# Side-chain changes in a minibinder against a sunflower phytocyanin domain

The site on this phytocyanin (cupredoxin) domain from Helianthus annuus poses a mixed chemical problem. Its strands present an aromatic ring and aliphatic carbon beside polar and charged groups, and the neighbouring loops add several basic side chains. A binder has to cover the nonpolar surface while accommodating the charges around it.

Target sequence: MTSLKLNLVVVTTIVVAYLHFPTTMASNNWIVGGPRGWIVPPNPDYYESWKKGKEFFNSDEYWFVFKNRSHNVIDVNKEAFDACDPNKDTNATYITETRTRGVVFMTAGIKYLICSHHCSKGHKIMIDVKESKEEW

Starting binder sequence: KKKKKKKKKKKIIIKKLKELLEKVIYLYKQGNRKEAQKVLLRFLYDNDDDDEDIQELLIDLVLAFFDGDDEDIEEFLEEFQKKLEKLAK

Predicted starting complex, target first:
């Protein structure tokens, strides 16, 4: 009984210690636009359909995946987004000008992302980024 | 010496790509598609001065792992292996 009790305590202690460690945070890696990536949209619903049923967090990674090297990704304010003109935002951030890139947003809030070359053709997205919380 | 350095740099990237492919295949066979996709994305981020053909292959794989279509993943993995063999020659 004493030997079995001691072995049980050791096993229980290991399990309890494991449970007291922080759980692995499961953040999402989003491919913006889904299986076709960051493209000039083939229809007006392309980016809205991709967003449907999803929740976006500032702990997630957002990947802009494109092959043609003819696209860019610029984080802009609402004025620049609506005008398709990054010069309307003195704080515009060029995430990438030629290559596939990932970004993590530091803050929650609405994010406006454009390709300045094709923004007027709908090559832009608005993402409502929520404040992160731990997920399994 | 410049030619020799470029040839050595190419050998290093091919070795890195072979190791990447082995890791991705392992994760895929374990059913860990999300981790395989993360590994591919990290490689793309860390290796931004690479061959355009290689970049396009990696992008194809990233997108295939997103969909969960096994036939597409296996087709692109086979294409990747074939292109690596060509580059190594």
């Amino acid at each position: 009984m004493t030997s079995l009790k001691l072995n049980l305590v050791v096993v229980t202690t290991i399990v309890v210690a494991y449970l007291h460690f922080p759980t692995t945070m499961a953040s999402n890696n989003w491919i913006v636009g889904g299986p076709r990536g960051w493209i000039v949209p083939p229809n007006p619903d392309y980016y809205e359909s991709w967003k449907k049923g999803k929740e976006f967090f500032n702990s997630d990674e957002y990947w802009f995946v494109f092959k043609n090297r003819s696209h860019n990704v610029i984080d802009v304010n609402k004025e620049a987004f609506d005008a398709c003109d990054p010069n309307k935002d003195t704080n515009a951030t060029y995430i990438t000008e030629t290559r596939t890139r990932g970004v993590v947003f530091m803050t929650a809030g609405i994010k406006y992302l454009i390709c300045s070359h094709h923004c007027s053709k709908g090559h832009k997205i608005m993402i409502d980024v929520k404040e992160s919380k731990e997920e399994w | 010496k410049k030619k020799k350095k470029k040839k050595k740099k190419k050998k290093i990237i091919i070795k890195k790509l072979k190791e990447l492919l082995e890791k991705v295949i392992y994760l895929y066979k374990q059913g860990n598609r999300k981790e395989a996709q993360k590994v591919l994305l990290r490689f793309l981020y860390d290796n931004d001065d690479d061959d355009e053909d290689i970049q396009e292959l990696l992008i194809d794989l990233v997108l295939a792992f997103f969909d969960g279509d096994d036939e597409d993943i296996e087709e692109f993995l086979e294409e990747f292996q074939k292109k690596l063999e060509k580059l190594a020659k």

The binder is an 89-residue minibinder that faces the target with its second and third helices and the loop between them. All structures and effects on binding are estimates from a structure prediction model, not measurements. Each candidate is made from the incumbent, the best design so far, and compared with it. Every change is in the binder.

## Helix 2 and the target strands

The first candidate, L44A, shortens a leucine that has no steady contact with the target. The predicted effect on binding is negative. The alanine makes no contact either, and the salt bridge from binder D48 to target R101 disappears. The leucine may support the interface indirectly.

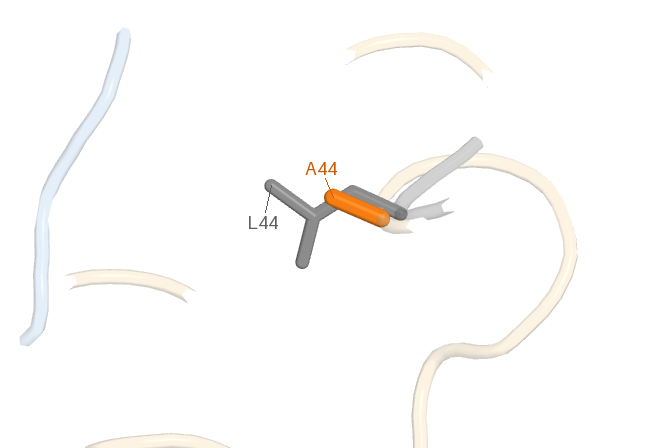
L44A, with no target residue near enough to draw; close-ups show the old side chain in gray, the new one in orange and target residues in blue. These views use one predicted model apiece and draw its polar contacts as dashes; the text follows the consensus of the predictions, so the two can differ.

Binder L41 rests against target W63. Introducing L41S gives a decline in predicted binding, and the model cannot place the binder with confidence. A small hydroxyl side chain is probably a poor substitute for leucine against the indole ring.

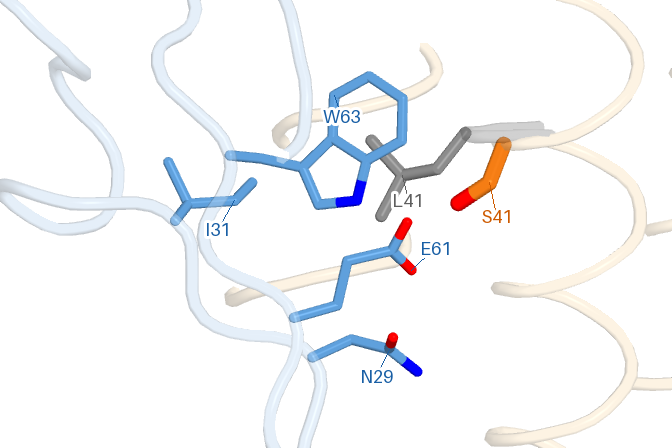
L41S with target N29, I31, E61 and W63.

L41F puts an aromatic ring in place of the same W63-contacting leucine. In the model, it renders the binder less sticky toward the target. The phenylalanine keeps W63 and also reaches target I31, so the contacts do not explain the decline. Shape may matter here as well as hydrophobicity.

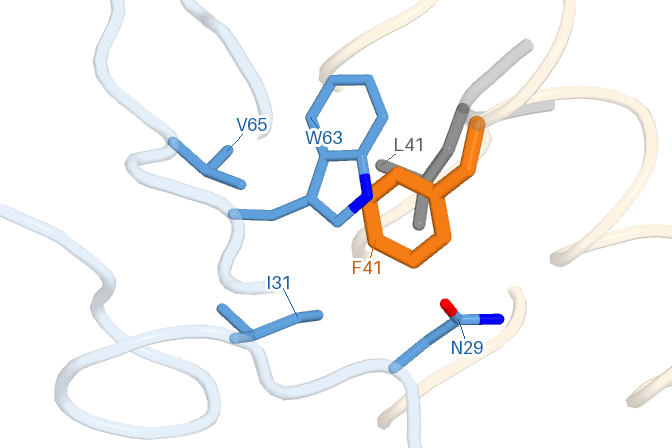
L41F with target N29, I31, W63 and V65.

## Helix 3 and the loop-side edge of the site

Binder E52 lies against target R69. If the charge reversal E52R were made, binding would probably be about unchanged. The arginine still contacts R69, despite their like charges. Binder L44 gains target T100, binder F66 trades target G34 and P35 for N29, and binder D48 loses its hydrogen bond to the backbone of target R99. These shifts may offset one another, and E52 stays.

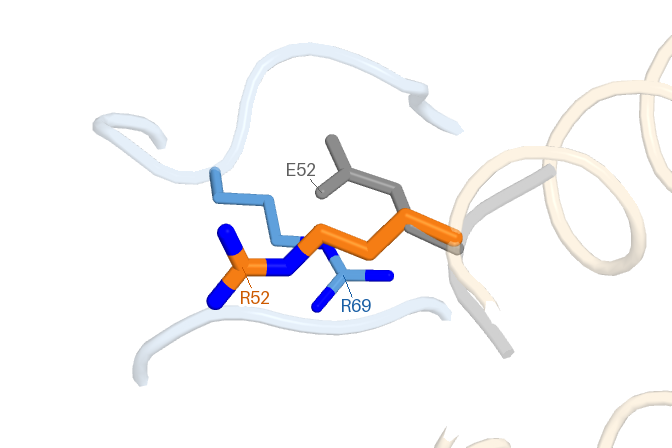
E52R with target R69, the old binder superimposed on the new pose.

L41M + L63Y replaces the leucines that cover target W63 and V65, respectively. This candidate is predicted to come out far behind the incumbent. No reliable binding mode emerges. Two nonpolar contacts are disturbed at once, and their shares of the loss cannot be separated.

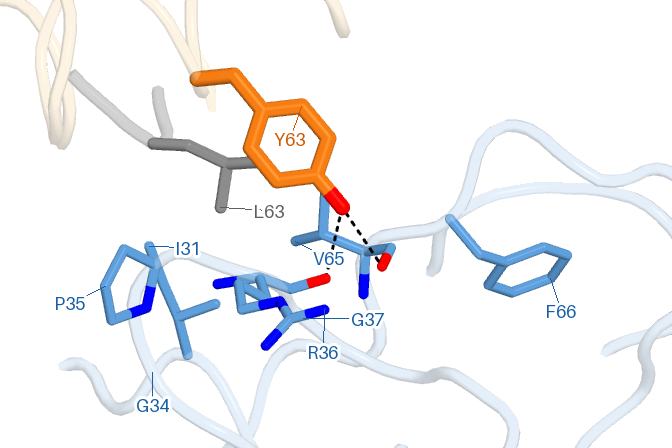
L63Y with nearby target residues including I31, P35, R36 and V65.

L63R alters only the leucine on target V65. The modelled grip on the target loosens, and the binder's placement becomes uncertain. Arginine brings length and charge to a nonpolar contact, with target R36 nearby, which plausibly accounts for the loss.

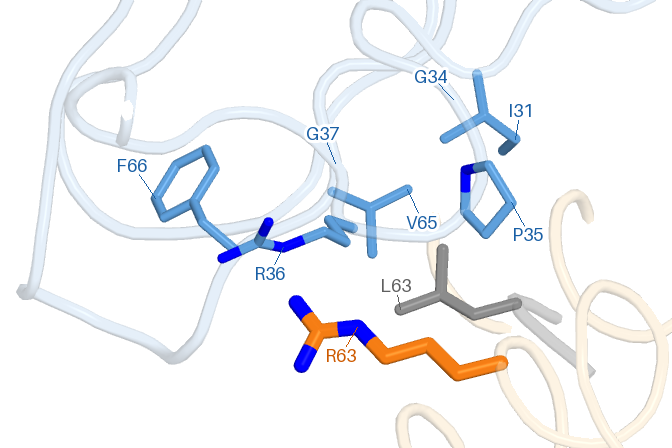
L63R with nearby target residues including I31, P35, R36 and V65.

## The surface around target W63 and I31

L41W + F66Q changes the leucine on target W63 and the phenylalanine that covers target I31, G34 and P35. The computed outlook for binding is strongly negative, with no dependable pose. Tryptophan may be too bulky, in keeping with L41F, but the glutamine's part is unresolved.

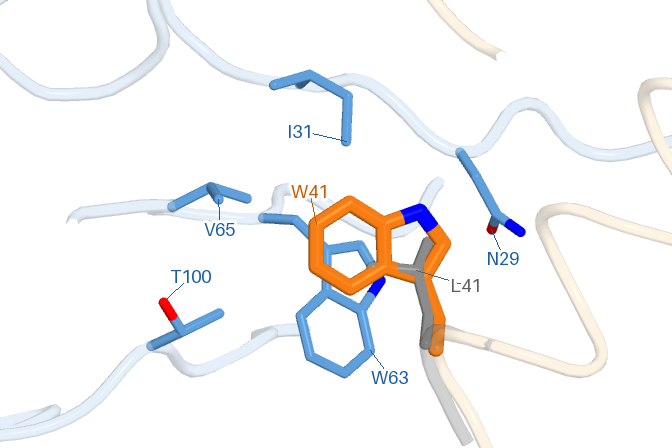
L41W with target N29, I31, W63, V65 and T100, the variant superimposed on the earlier pose.

Binder R42 forms a salt bridge with target E61. Introducing R42Y yields an improvement in predicted binding, and this candidate becomes the incumbent. The tyrosine hydrogen-bonds to E61 and lies against both E61 and target W63, while binder V62 gains target V65. It probably suits this boundary because its hydroxyl serves the carboxylate while its ring covers the adjacent indole.

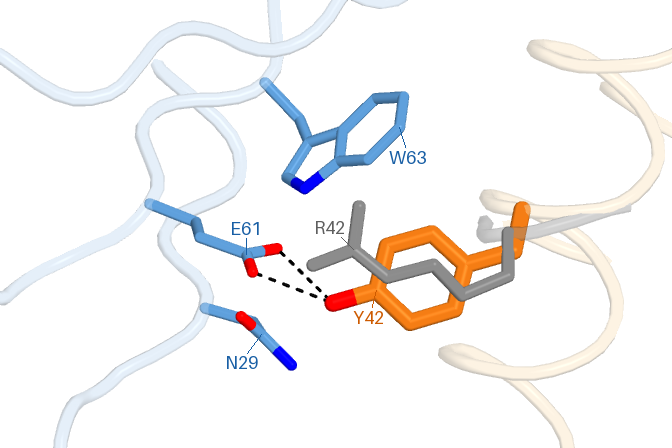
R42Y with target N29, E61 and W63.

K38E + L44A + I59G + F66Y spans both helices. Binder K38 and L44 only graze target N29 and R101, respectively, while I59 contacts target V65 and K67, and F66 covers the target's I31, G34 and P35. The set renders the modelled binder far less sticky, and its position is no longer well defined. L44A was unfavorable alone, and glycine removes a side chain and tends to destabilize helices, but no one change can be blamed.

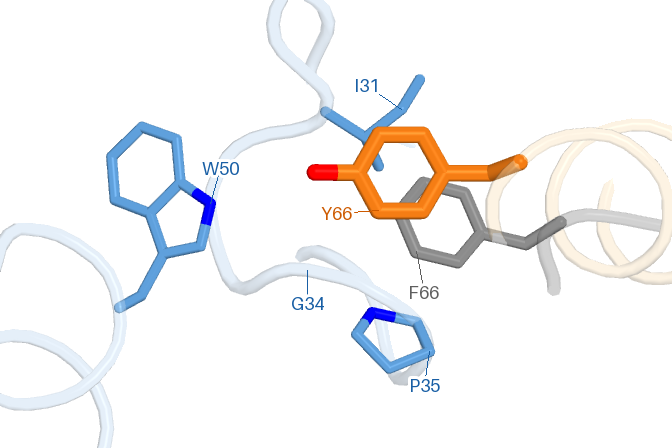
F66Y with target I31, G34, P35 and W50.

In K38M + Y45S + Q55N + E56D, the outgoing K38 and Q55 brush target N29 and R99, respectively. Binder Y45 lies on target W63 and R101, and E56 on target K67. With these changes, binding would probably be improved, so all four are carried forward. M38 contacts target N29 and W63, and S45 keeps W63 while hydrogen-bonding to the backbone of target R99. N55 lightly touches target N68, D56 retains K67, and binder K34 gains a hydrogen bond to the N29 backbone. Added cover for the indole and new backbone bonds are plausible contributors, although no change is isolated.

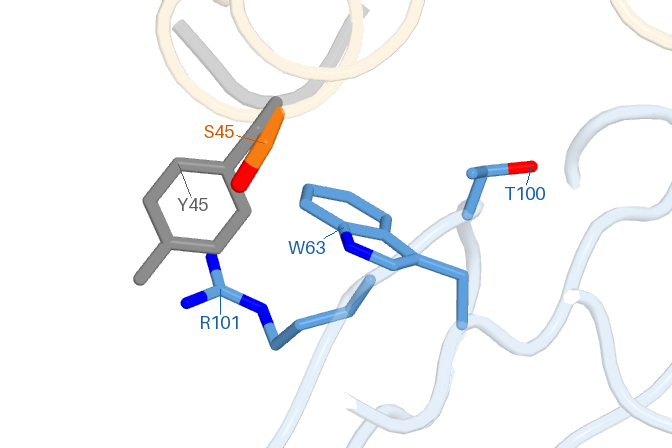
Y45S with target W63, T100 and R101, the old binder superimposed on the new pose.

M38I + D60Q replaces the methionine on target N29 and W63 and the aspartate paired with target K67. It is expected to come out level with the incumbent, which stays. I38 only skims N29, Q60 has no steady partner, and binder K34, Q37 and V62 lose contacts. Gains elsewhere may compensate: binder L44 reaches target T100, D48 pairs with target R69, and D49 bonds to target N68 through a backbone hydrogen bond.

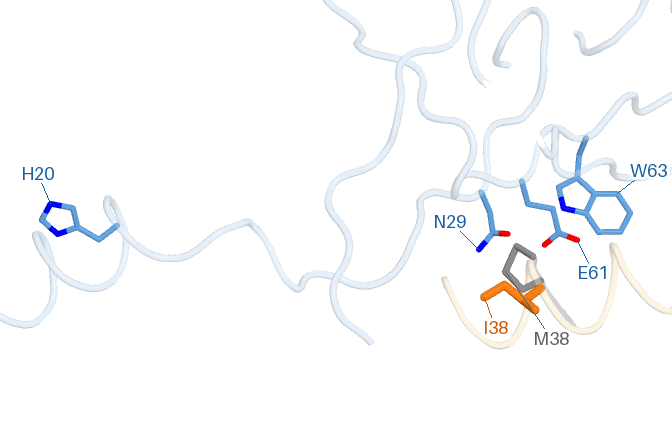
M38I with target H20, N29, E61 and W63.

## The target loops at P35, K67 and R99

Binder D67 sits against target P35. With D67A, the predicted grip tightens, and the change is kept. The alanine has no steady contact in this model. Binder L44 gains target T100, L63 gains target I31, and N55 hydrogen-bonds to the target N68 backbone, while K34, Q37 and I59 each lose a contact. Proline offers no partner for a carboxylate and alanine favors helices, so either effect could explain the gain.

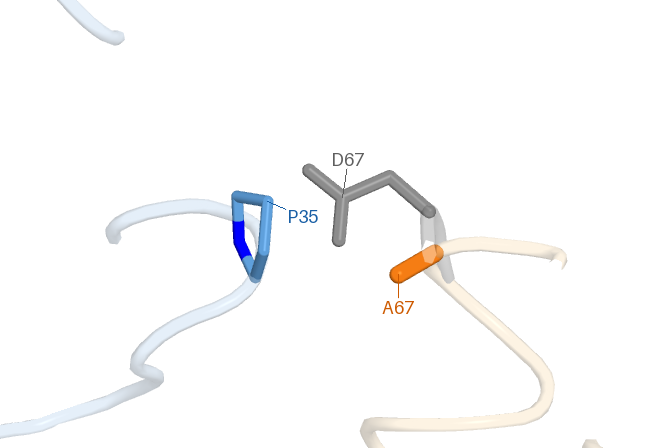
D67A with target P35.

L41G + Y42Q + L44R + D56E alters binder L41 and Y42, both on target W63, with Y42 also bonded to target E61. The outgoing L44 and D56 contact target T100 and K67, respectively. The predicted outlook is strongly negative, and the model finds no convincing pose. Stripping two side chains from the indole is a likely cause, though all four changes are confounded.

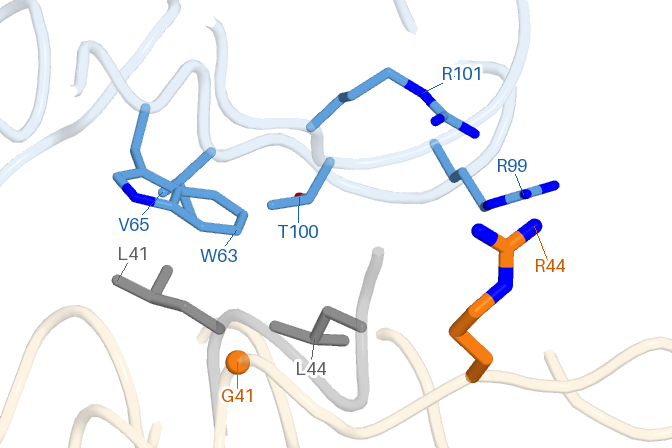
L41G and L44R with target W63, V65, R99, T100 and R101, the variant superimposed on the earlier pose.

Binder S45 touches target W63 and hydrogen-bonds to the target R99 backbone. Introducing S45K brings a decline in computed binding. The lysine keeps W63 but loses that bond. Binder L44 and N55 also lose their contacts with target T100 and the N68 backbone, although I59 and D60 engage target K67. A long cationic side chain is probably ill suited beside target R99 and R101.

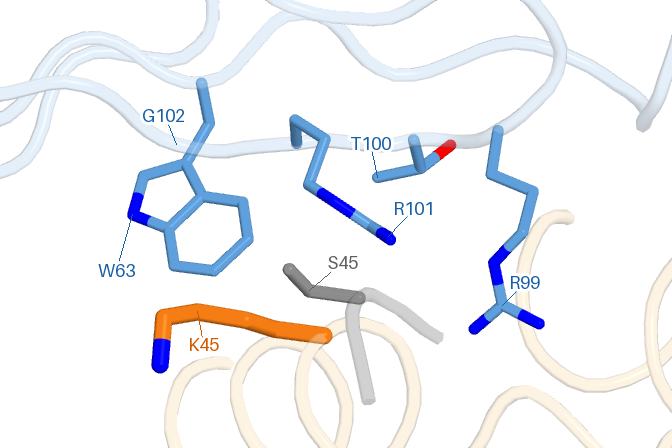
S45K with target W63, R99, T100, R101 and G102.

I59V + F66E changes the isoleucine on target V65 and F66, and the binder's own F66, which covers target I31, G34 and P35. The pair is predicted to make the binder stickier, and it becomes the incumbent. V59 contacts target F66 and K67, and E66 retains all three of the phenylalanine's partners. Binder Q37 and L41 reach target I31 as L63 leaves it, and K34 regains the target N29 backbone. Smaller side chains may let helix 2 settle closer, but neither change can be credited alone.

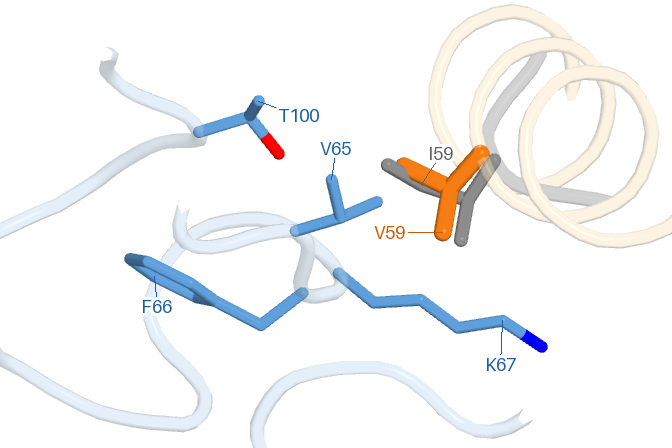
I59V with target V65, F66, K67 and T100.

## Helix 1

K15V replaces a lysine with no steady target contact. Binding would probably be untouched, and the incumbent stays. The valine makes no contact either, as expected for a position away from the interface.

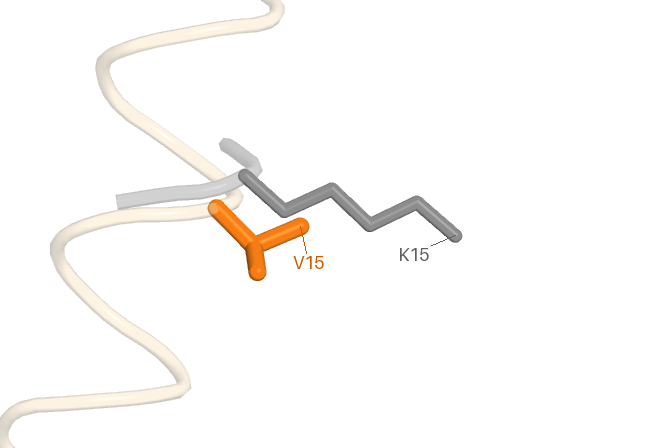
K15V, with no target residue near enough to draw.

## The complex and its requirements

The best design combines K38M + R42Y + Y45S + Q55N + E56D + I59V + F66E + D67A. It is predicted to bind far better than the starting design, with a confidently modelled interface.

Final binder sequence: KKKKKKKKKKKIIIKKLKELLEKVIYLYKQGNRKEAQMVLLYFLSDNDDDDEDINDLLVDLVLAFEAGDDEDIEEFLEEFQKKLEKLAK

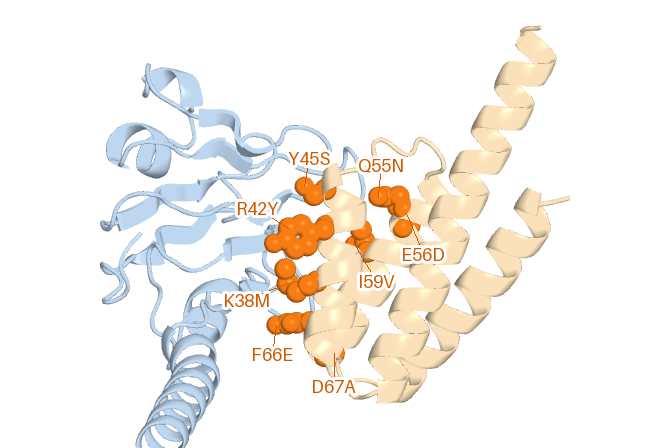
The final complex, with the target in pale blue, the binder in pale orange and side chains that differ from the start as orange spheres.

The predictions favor a binder that surrounds target W63. Leucine at binder position 41 is preferred to both serine and phenylalanine, and tyrosine at 42 covers the ring while bonding to target E61. Serine at 45 reaches the target R99 backbone and fares better than lysine. Methionine at 38 adds cover but appears replaceable. Leucine at 44 is worth keeping even where its direct contact is slight.

On helix 3, the predictions favor leucine at 63 against target V65, supported by valines at 59 and 62, and alanine over aspartate at 67 beside target P35. Position 66 need not be aromatic, at least alongside V59. Polar binder residues line the rim: K34 meets target N29, D48 meets target R99, N55 meets target N68, and D56 and D60 meet target K67. Individual salt bridges appear negotiable. The changes to avoid are shrinking or enlarging L41, trimming L44 to alanine, and placing long positive side chains at 45 or 63.